# Side-chain replacements in a minibinder against the ATP phosphoribosyltransferase regulatory subunit

A tryptophan on a helix, lying beside a largely hydrophobic strand, distinguished the site examined here. The target was a bacterial ATP phosphoribosyltransferase regulatory subunit, and the binder was a 74-residue miniprotein. All structures and changes in binding came from a computational model, and none was measured.

Target sequence: MHFVVLGHYQLLDALLDKSLQTPDILSMIEERNLSGLVTYLSTEHPIVQILKENTQQQLNVLEHYIPNDHPALVELKIWERWLHKQGYKDIHLDITAQPPRSYYTGLFIQCHFAENESRVLTGGYYKGSIEGFGLGLTL

Starting binder: NPILLLALVKIEGDTIKALVLVDGVDSEVPVVEDPDVEEPFPIDPDELSLWVEVDANDPDAPPVARAKRTDANQ

Folding the sequences together gives this model.
């Protein structure tokens, strides 16, 4: 496994007011356009401060901006600890990911593999009539 | 109480296993390929779809991992 992307579908709402979740601002976040973001958000805005951190530190600083008991923070920290235990240390945060289906409501993961750039493992927690974790793997 | 369910796959040659964390308990669960499994929800397109499910009412029941090849259904 080369690197892992983690996210939580409640994360964006925890960091950015819905009135600011416009296509332009979301695109700036995805592009890491800090100068554009400062124009619409303050320099002190949590998203600006988080994006200033290198990738490995972004997850660590979330606790400064999100309540300690928020489901997104609690669940992301458990994932990070478990991935470290499994030997995966290169963990990237995705702030703006949206669920591909309405029943995906929590954590999601995307794993990339060094030996095969086409091989991607994607997954997410879901809750419907049963509780599960769905995974898709290109072999 | 919500169950904290996390899953990942481990690929060892031709063998695929599910690594599962349920409420702080690690396990390694064999993936049973079942072309007839009823998909609980659509998953993103790929060559292999996998589901890890738990019985919230039976903490002694192990997690179940099943897989279905998307290409095998054509």
């Amino acid at each position: 496994m080369h690197f892992v992307v983690l996210g939580h579908y409640q994360l964006l709402d925890a960091l950015l007011d819905k009135s600011l979740q416009t296509p332009d601002i979301l695109s700036m976040i995805e592009e890491r356009n800090l100068s554009g973001l400062v124009t619409y958000l303050s320099t002190e805005h949590p998203i600006v401060q988080i994006l200033k951190e290198n990738t490995q530190q972004q997850l660590n600083v979330l606790e400064h901006y999100i309540p300690n008991d928020h489901p997104a923070l609690v669940e992301l920290k458990i994932w990070e600890r478990w991935l470290h235990k499994q030997g995966y240390k290169d963990i990237h945060l995705d702030i703006t990911a949206q669920p591909p289906r309405s029943y995906y409501t929590g954590l999601f993961i995307q794993c990339h593999f060094a030996e095969n750039e086409s091989r991607v493992l994607t997954g997410g927690y879901y809750k419907g009539s049963i509780e599960g974790f769905g995974l898709g793997l290109t072999l | 109480n919500p169950i904290l369910l996390l899953a990942l796959v481990k690929i060892e040659g031709d063998t695929i296993k599910a690594l599962v964390l349920v409420d702080g308990v690690d396990s390694e669960v064999p993936v049973v390929e079942d072309p007839d499994v009823e998909e609980p929800f659509p998953i993103d397109p790929d060559e292999l779809s996998l589901w890890v499910e738990v019985d919230a009412n039976d903490p002694d029941a192990p997690p179940v991992a099943r897989a279905k090849r998307t290409d095998a259904n054509q």

At the outset, the binder's fourth strand paired with the target backbone at F133, L135 and L137, while leucines from its first two strands met the target tryptophan, W82. Each variant was made from, and compared with, the best design so far, termed the working design.

## 1. A7W

Given A7W, the variant was expected to fall short of the starting design in binding the target. Binder A7, in the first strand, had rested against target F133. With tryptophan there, the complex could not be modelled reliably, suggesting too little room for an indole ring.

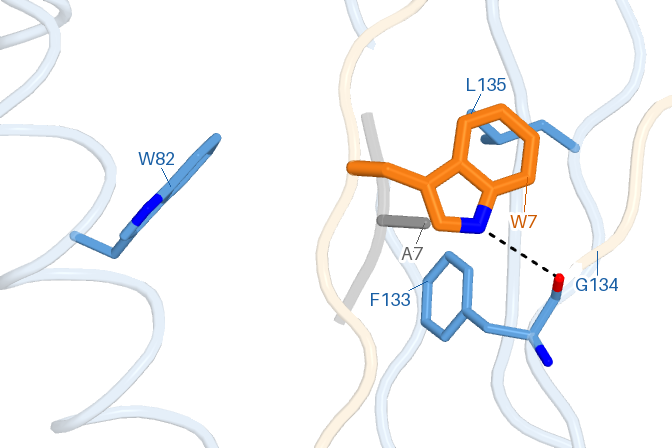
A7W beside target W82, F133 and L135, with the old side chain gray, the new one orange and target residues blue. Dashes in these pictures mark polar contacts in a single prediction; the text follows the consensus of the predictions, so the two can differ.

## 2. V52H

Compared with the working design, the binder carrying V52H showed a large loss of predicted affinity. Binder V52 had formed a backbone hydrogen bond with target F133, and the variant had no dependable placement. Histidine, more polar and less inclined to form strands than valine, may have unsettled the pairing.

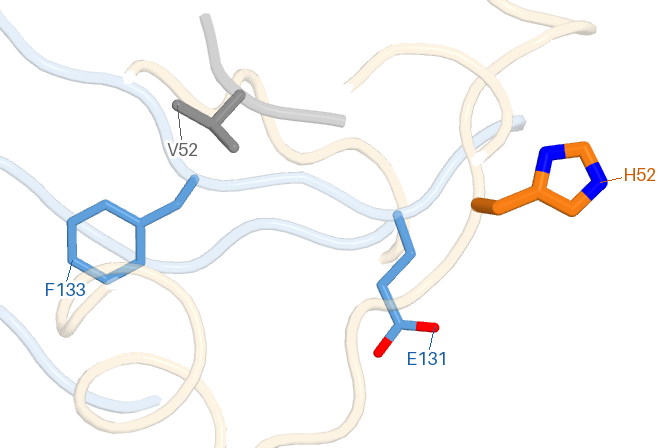
V52H laid onto the earlier pose, near target E131 and F133.

## 3. L6V, D26R and I43V

Together, L6V, D26R and I43V were predicted to make the binder stick much less tightly. Binder L6 had contacted target W79 and W82, D26 had formed a salt bridge with target K85, and loop residue I43 had touched target G134. No reliable complex emerged. Shorter hydrophobic side chains and charge repulsion were both plausible causes, but could not be separated.

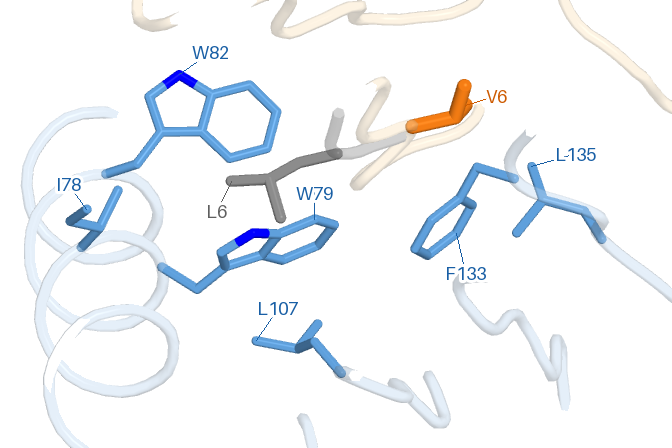
L6V among target I78, W79, W82 and F133.

## 4. D44S

By the model's reckoning, the D44S variant was about as good a binder as the working design. The binder's loop aspartate had only grazed target P100, R101 and T122, and serine made no persistent contact, so there was apparently little to lose. The replacement was not kept.

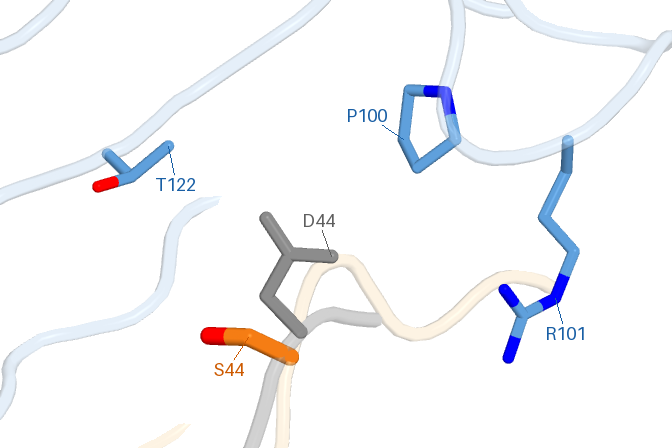
D44S near target P100, R101 and T122.

## 5. L19Y

With L19Y, binding was expected to fall far short of the working design's. Binder L19, in the second strand, had lain against W82 and Q86 of the target helix. The variant could not be placed with confidence, perhaps because the longer, rigid tyrosine did not fit there.

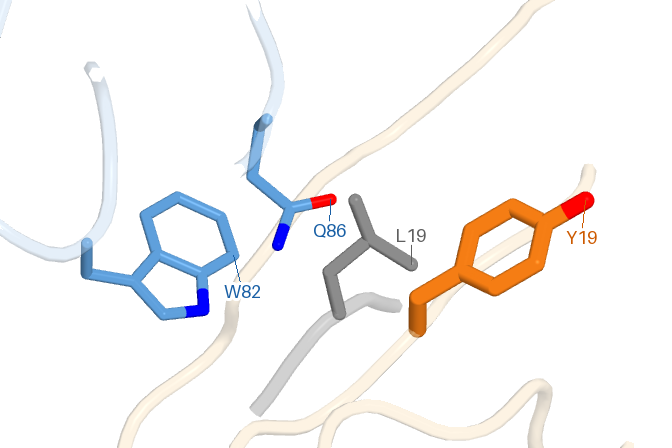
L19Y beside target W82 and Q86.

## 6. L5V, P42D and W51P

The binder carrying L5V, P42D and W51P showed a steep drop in computed affinity. Binder L5 had contacted target G132 and F133, the P42 backbone had hydrogen-bonded to target Y103, and W51 had leaned on target Y126. The model found no convincing arrangement for the variant. Proline, which lacks a backbone NH, could have disrupted the fourth strand, although its effect was not isolated.

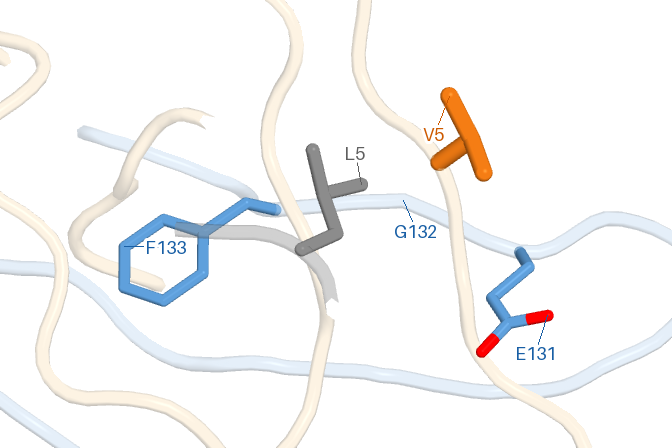
L5V laid onto the earlier pose, near target E131, G132 and F133.

## 7. L21S

Put simply, L21S made the modelled binder stick more tightly. Serine preserved this second-strand position's contact with target W82. Elsewhere, binder L5 gained a backbone hydrogen bond to target Y125, and binder L6 and I11 reached target I78 and R119, respectively, while contacts with target E75 and G128 lapsed. The smaller side chain may have let the sheet settle better against the helix. This variant became the working design.

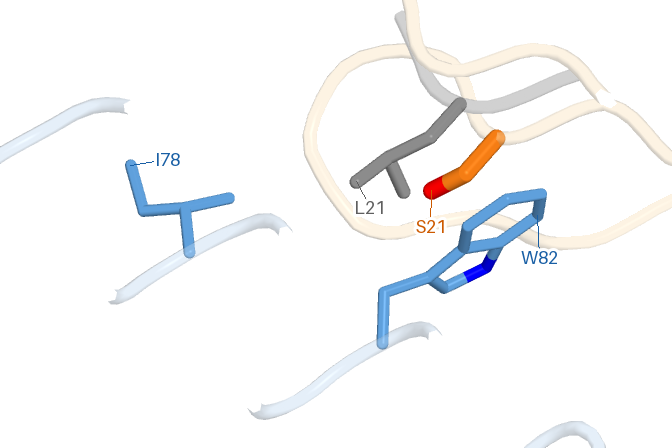
L21S beside target I78 and W82.

## 8. D46G

The model rated the D46G variant roughly level with the new working design. Binder D46, at the start of the fourth strand, had contacted target G136, whereas glycine only brushed target L137 and T138. A new backbone hydrogen bond between binder E47 and target L137 may have compensated. The variant was not adopted.

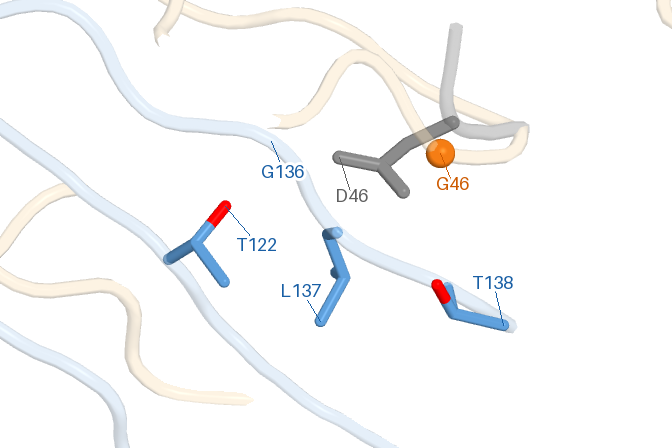
D46G near target G136, L137 and T138.

## 9. L6Y

Given L6Y, the variant was expected to bind less well than the working design. Tyrosine retained the leucine's contacts with target I78 and W79 but lost W82, and binder L4 parted from target I78. A bulky ring with a polar tip seemed to suit this hydrophobic helix face less well than leucine.

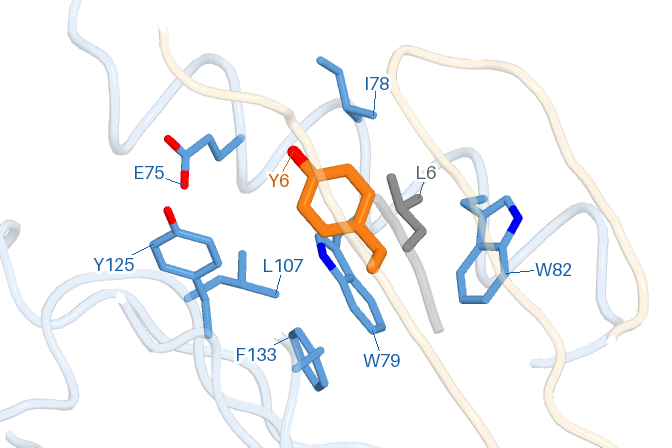
L6Y among target I78, W79 and W82.

## 10. D44P

Relative to the working design, the binder carrying D44P showed essentially no change in predicted affinity. Binder D44 had by now formed a salt bridge with target R101, which proline exchanged for contacts with target Y104, G134 and L135. Binder I3 gained a backbone hydrogen bond to target E131, while L5 lost its bond to target Y125. These changes appeared to balance, and aspartate was retained.

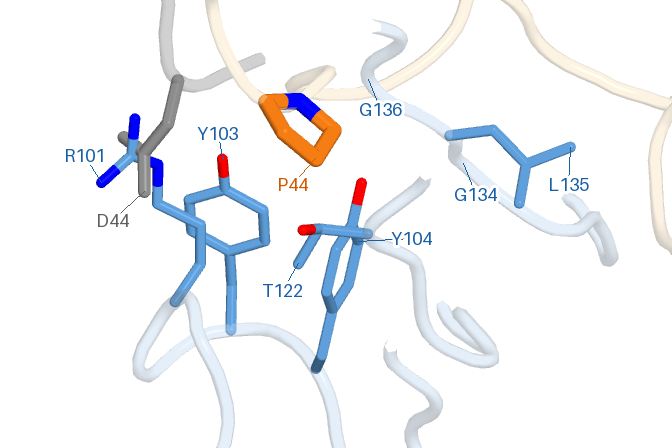
D44P near target R101, Y104, G134 and L135.

## 11. P40V

In the model, P40V probably made the binder stick less tightly. Valine kept the loop's contact with target Y126, reached G134 and formed a backbone hydrogen bond to Y104. Binder F41 and W51 also gained contacts, but P42 no longer rested on target Y103, and D44 lost its salt bridge with target R101. Removing the rigid proline may have rearranged the loop, though these mixed changes gave no clear explanation. Proline stayed.

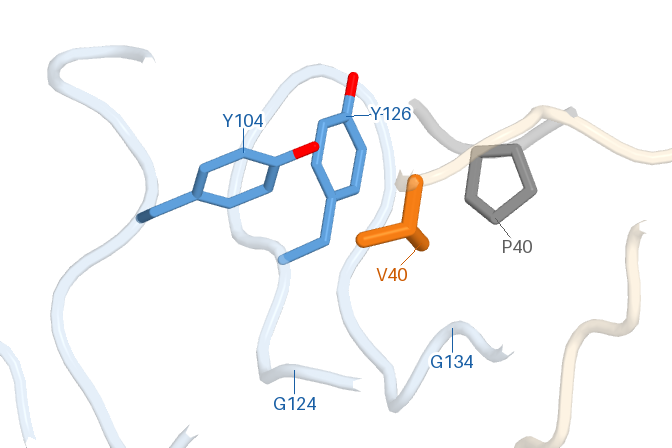
P40V near target Y104, Y126 and G134, with the old binder laid onto the new pose.

## 12. A7I, F41W and L48Y

By the model's reckoning, the variant with A7I, F41W and L48Y was a weaker binder than the working design. Binder I7 added a contact with target L135 and Y48 added one with target L139, but W41 lost target Y103. The backbone bond between binder V52 and target F133 also disappeared. The extra bulk may have strained the strand pairing, although no single replacement could be blamed.

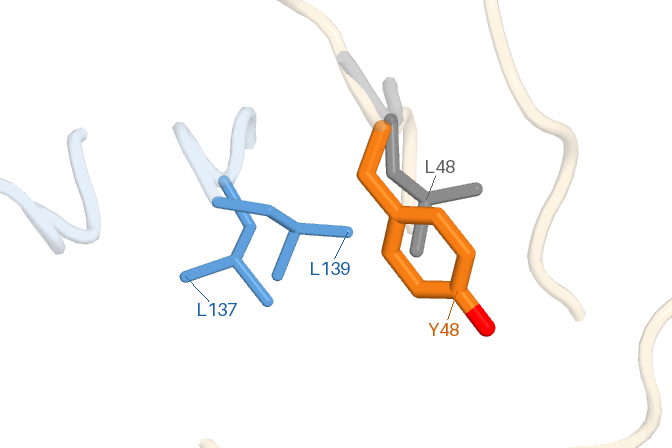
L48Y beside target L137 and L139.

## 13. A7V, F41I and V52S

Given A7V, F41I and V52S, the variant was expected to bind far more weakly than the working design. Binder A7 and V52 had both engaged target F133, and F41 had contacted target Y103, Y126 and G134. No trustworthy complex was obtained, leaving crowding at position 7, loss of the aromatic ring and a less stable strand as possible causes.

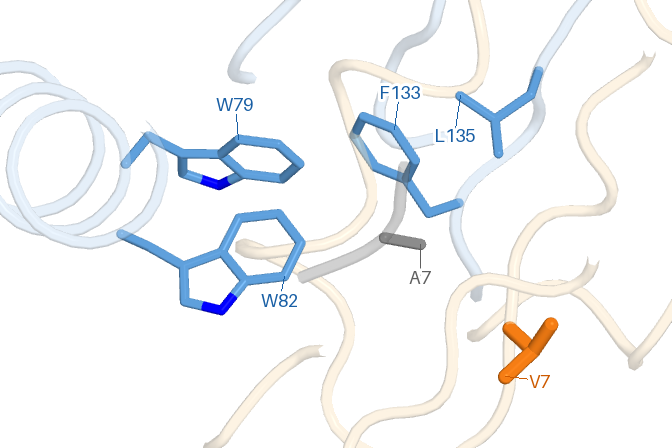
A7V laid onto the earlier pose, near target W79, W82, F133 and L135.

## 14. D46G, L50I and T70N

Compared with the working design, the binder carrying D46G, L50I and T70N showed a gain in predicted affinity. Binder G46 gave up target G136 for glancing contacts with L137 to L139. Binder I50 kept leucine's backbone bond and packing with target L135, and position 70 made no lasting target contact before or after. Isoleucine's preference for strands may have helped, since D46G alone had been neutral, but the contacts did not explain the gain. All three replacements were carried forward.

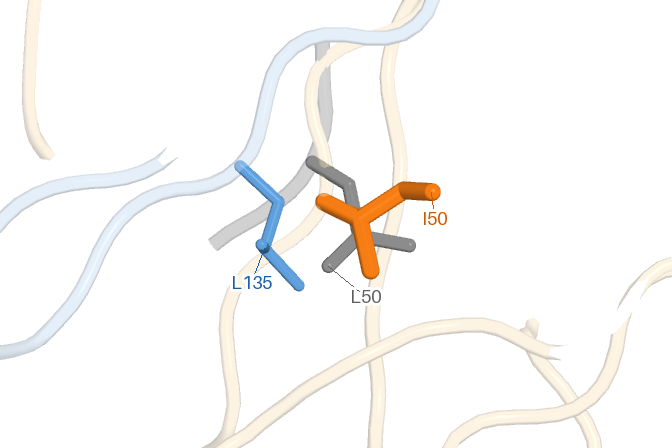
L50I beside target L135.

## 15. S49G

S49G was predicted to make the binder stick more tightly still. Both serine and glycine at this fourth-strand position only skimmed target L135. The gains lay elsewhere: binder L4 recovered target E75, and binder L5 contacted target I130 and formed a backbone bond with S129. Glycine may have allowed the sheet to flex into a closer fit. The replacement joined the working design.

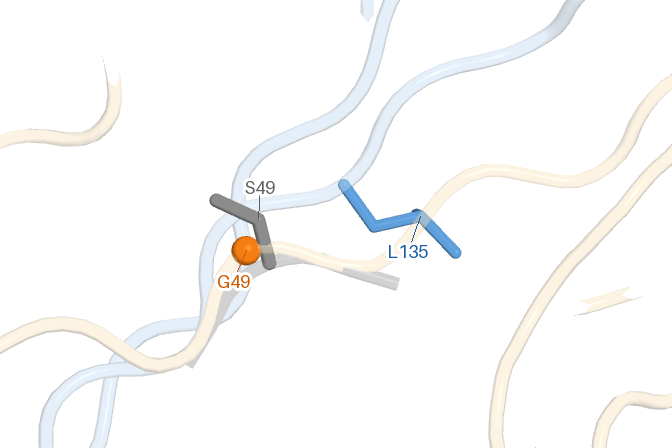
S49G near target L135.

## 16. I50V

The model judged the I50V variant a weaker binder than the working design. Valine kept the backbone bond to target L135 but lost the side-chain packing that both leucine and isoleucine had supplied, suggesting that it was too short. Contacts with target E75, I130 and G136 also lapsed, although binder V54 reached target E131.

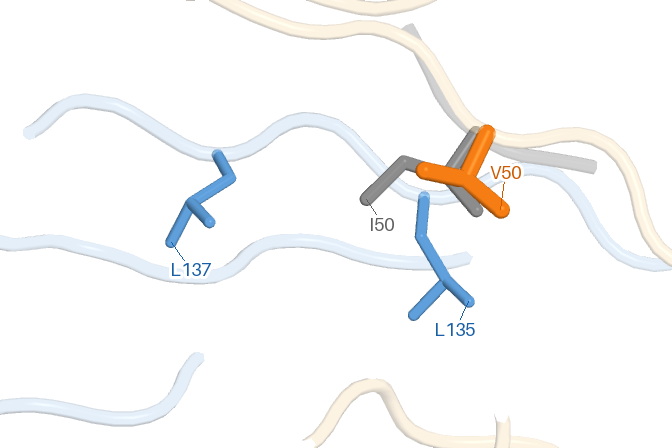
I50V beside target L135 and L137.

## 17. E53F

With E53F, the variant was expected to fall far below the working design in binding. Binder E53, in the fourth strand, had made a hydrogen bond to target Y126 and a salt bridge with K127. Phenylalanine could form neither and lay against target I130 instead, while binder L5 lost its hold on target S129 and I130. Hydrophobic contact appeared a poor substitute for the carboxylate.

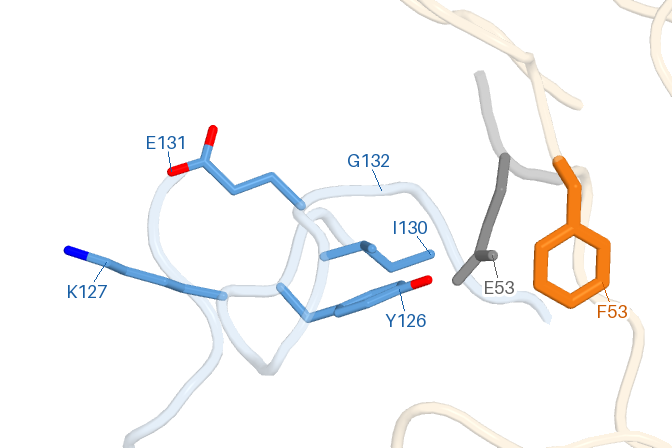
E53F near target Y126, K127 and I130.

## 18. V9W, P42W and E53Q

The binder carrying V9W, P42W and E53Q showed a large loss of computed affinity. Binder W9 kept target L121 and added L137, but W42 gave up target Y103 and scarcely reached Y104. Binder Q53 traded target Y126 and K127 for I130, and L5 lost its backbone bonds to target Y125 and S129. The resemblance to E53F suggested a role for the missing charge, without excluding either tryptophan.

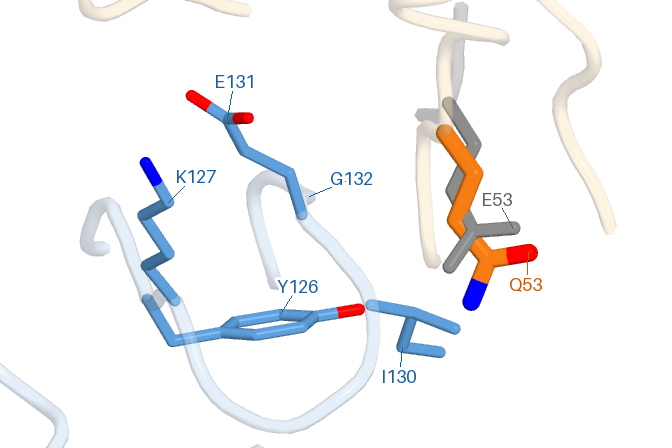
E53Q near target Y126, K127 and I130.

## 19. W51G

Put simply, W51G made the modelled binder stick far less tightly. Binder W51 had rested against target Y126, whereas glycine made only marginal contact with target F133. Binder E53 picked up target I130, but L5 lost its interactions with target Y125, S129 and I130. The indole may therefore have steadied the binder along this whole target loop.

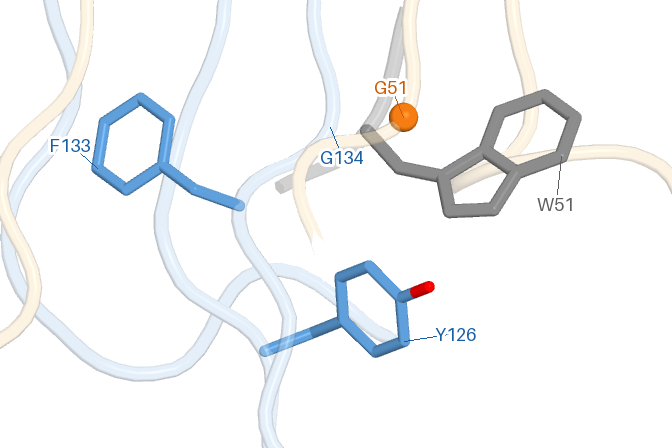
W51G near target Y126, F133 and G134.

## The final design and the preferences of the site

The best design combined L21S, D46G, S49G, L50I and T70N. It had a confidently modelled interface and was predicted to bind far better than the start.

Final binder: NPILLLALVKIEGDTIKALVSVDGVDSEVPVVEDPDVEEPFPIDPGELGIWVEVDANDPDAPPVARAKRNDANQ

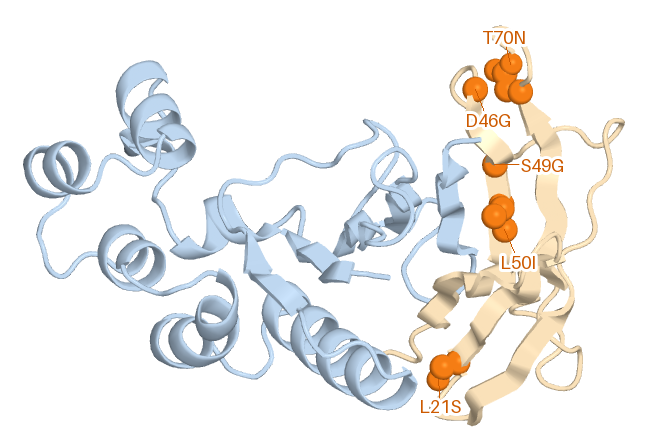
The final complex, with the target pale blue, the binder pale orange and side chains differing from the start as orange spheres.

The predictions favored a binder strand paired with the target backbone from E131 to L139, through binder positions 46, 48, 50, 52 and 54. Position 50 needed an aliphatic side chain long enough to reach target L135, and valine suited position 52. Target Y126 and K127 were best met by a large aromatic at binder position 51 and glutamate at 53, with the binder's P40, F41 and P42 loop covering target Y103 and Y126.

Around target W82, the model preferred leucine at binder positions 6 and 19 and a small serine at 21, while binder D26 paired with target K85. Binder L5 engaged the target from Y125 to F133, position 7 fared best as alanine, glycine was favored at 49, and positions 44 and 46 tolerated change. The predictions argued against aromatic bulk at binder positions 6, 7 and 19, against shortening 50 or 51, and against removing the negative charge at 53.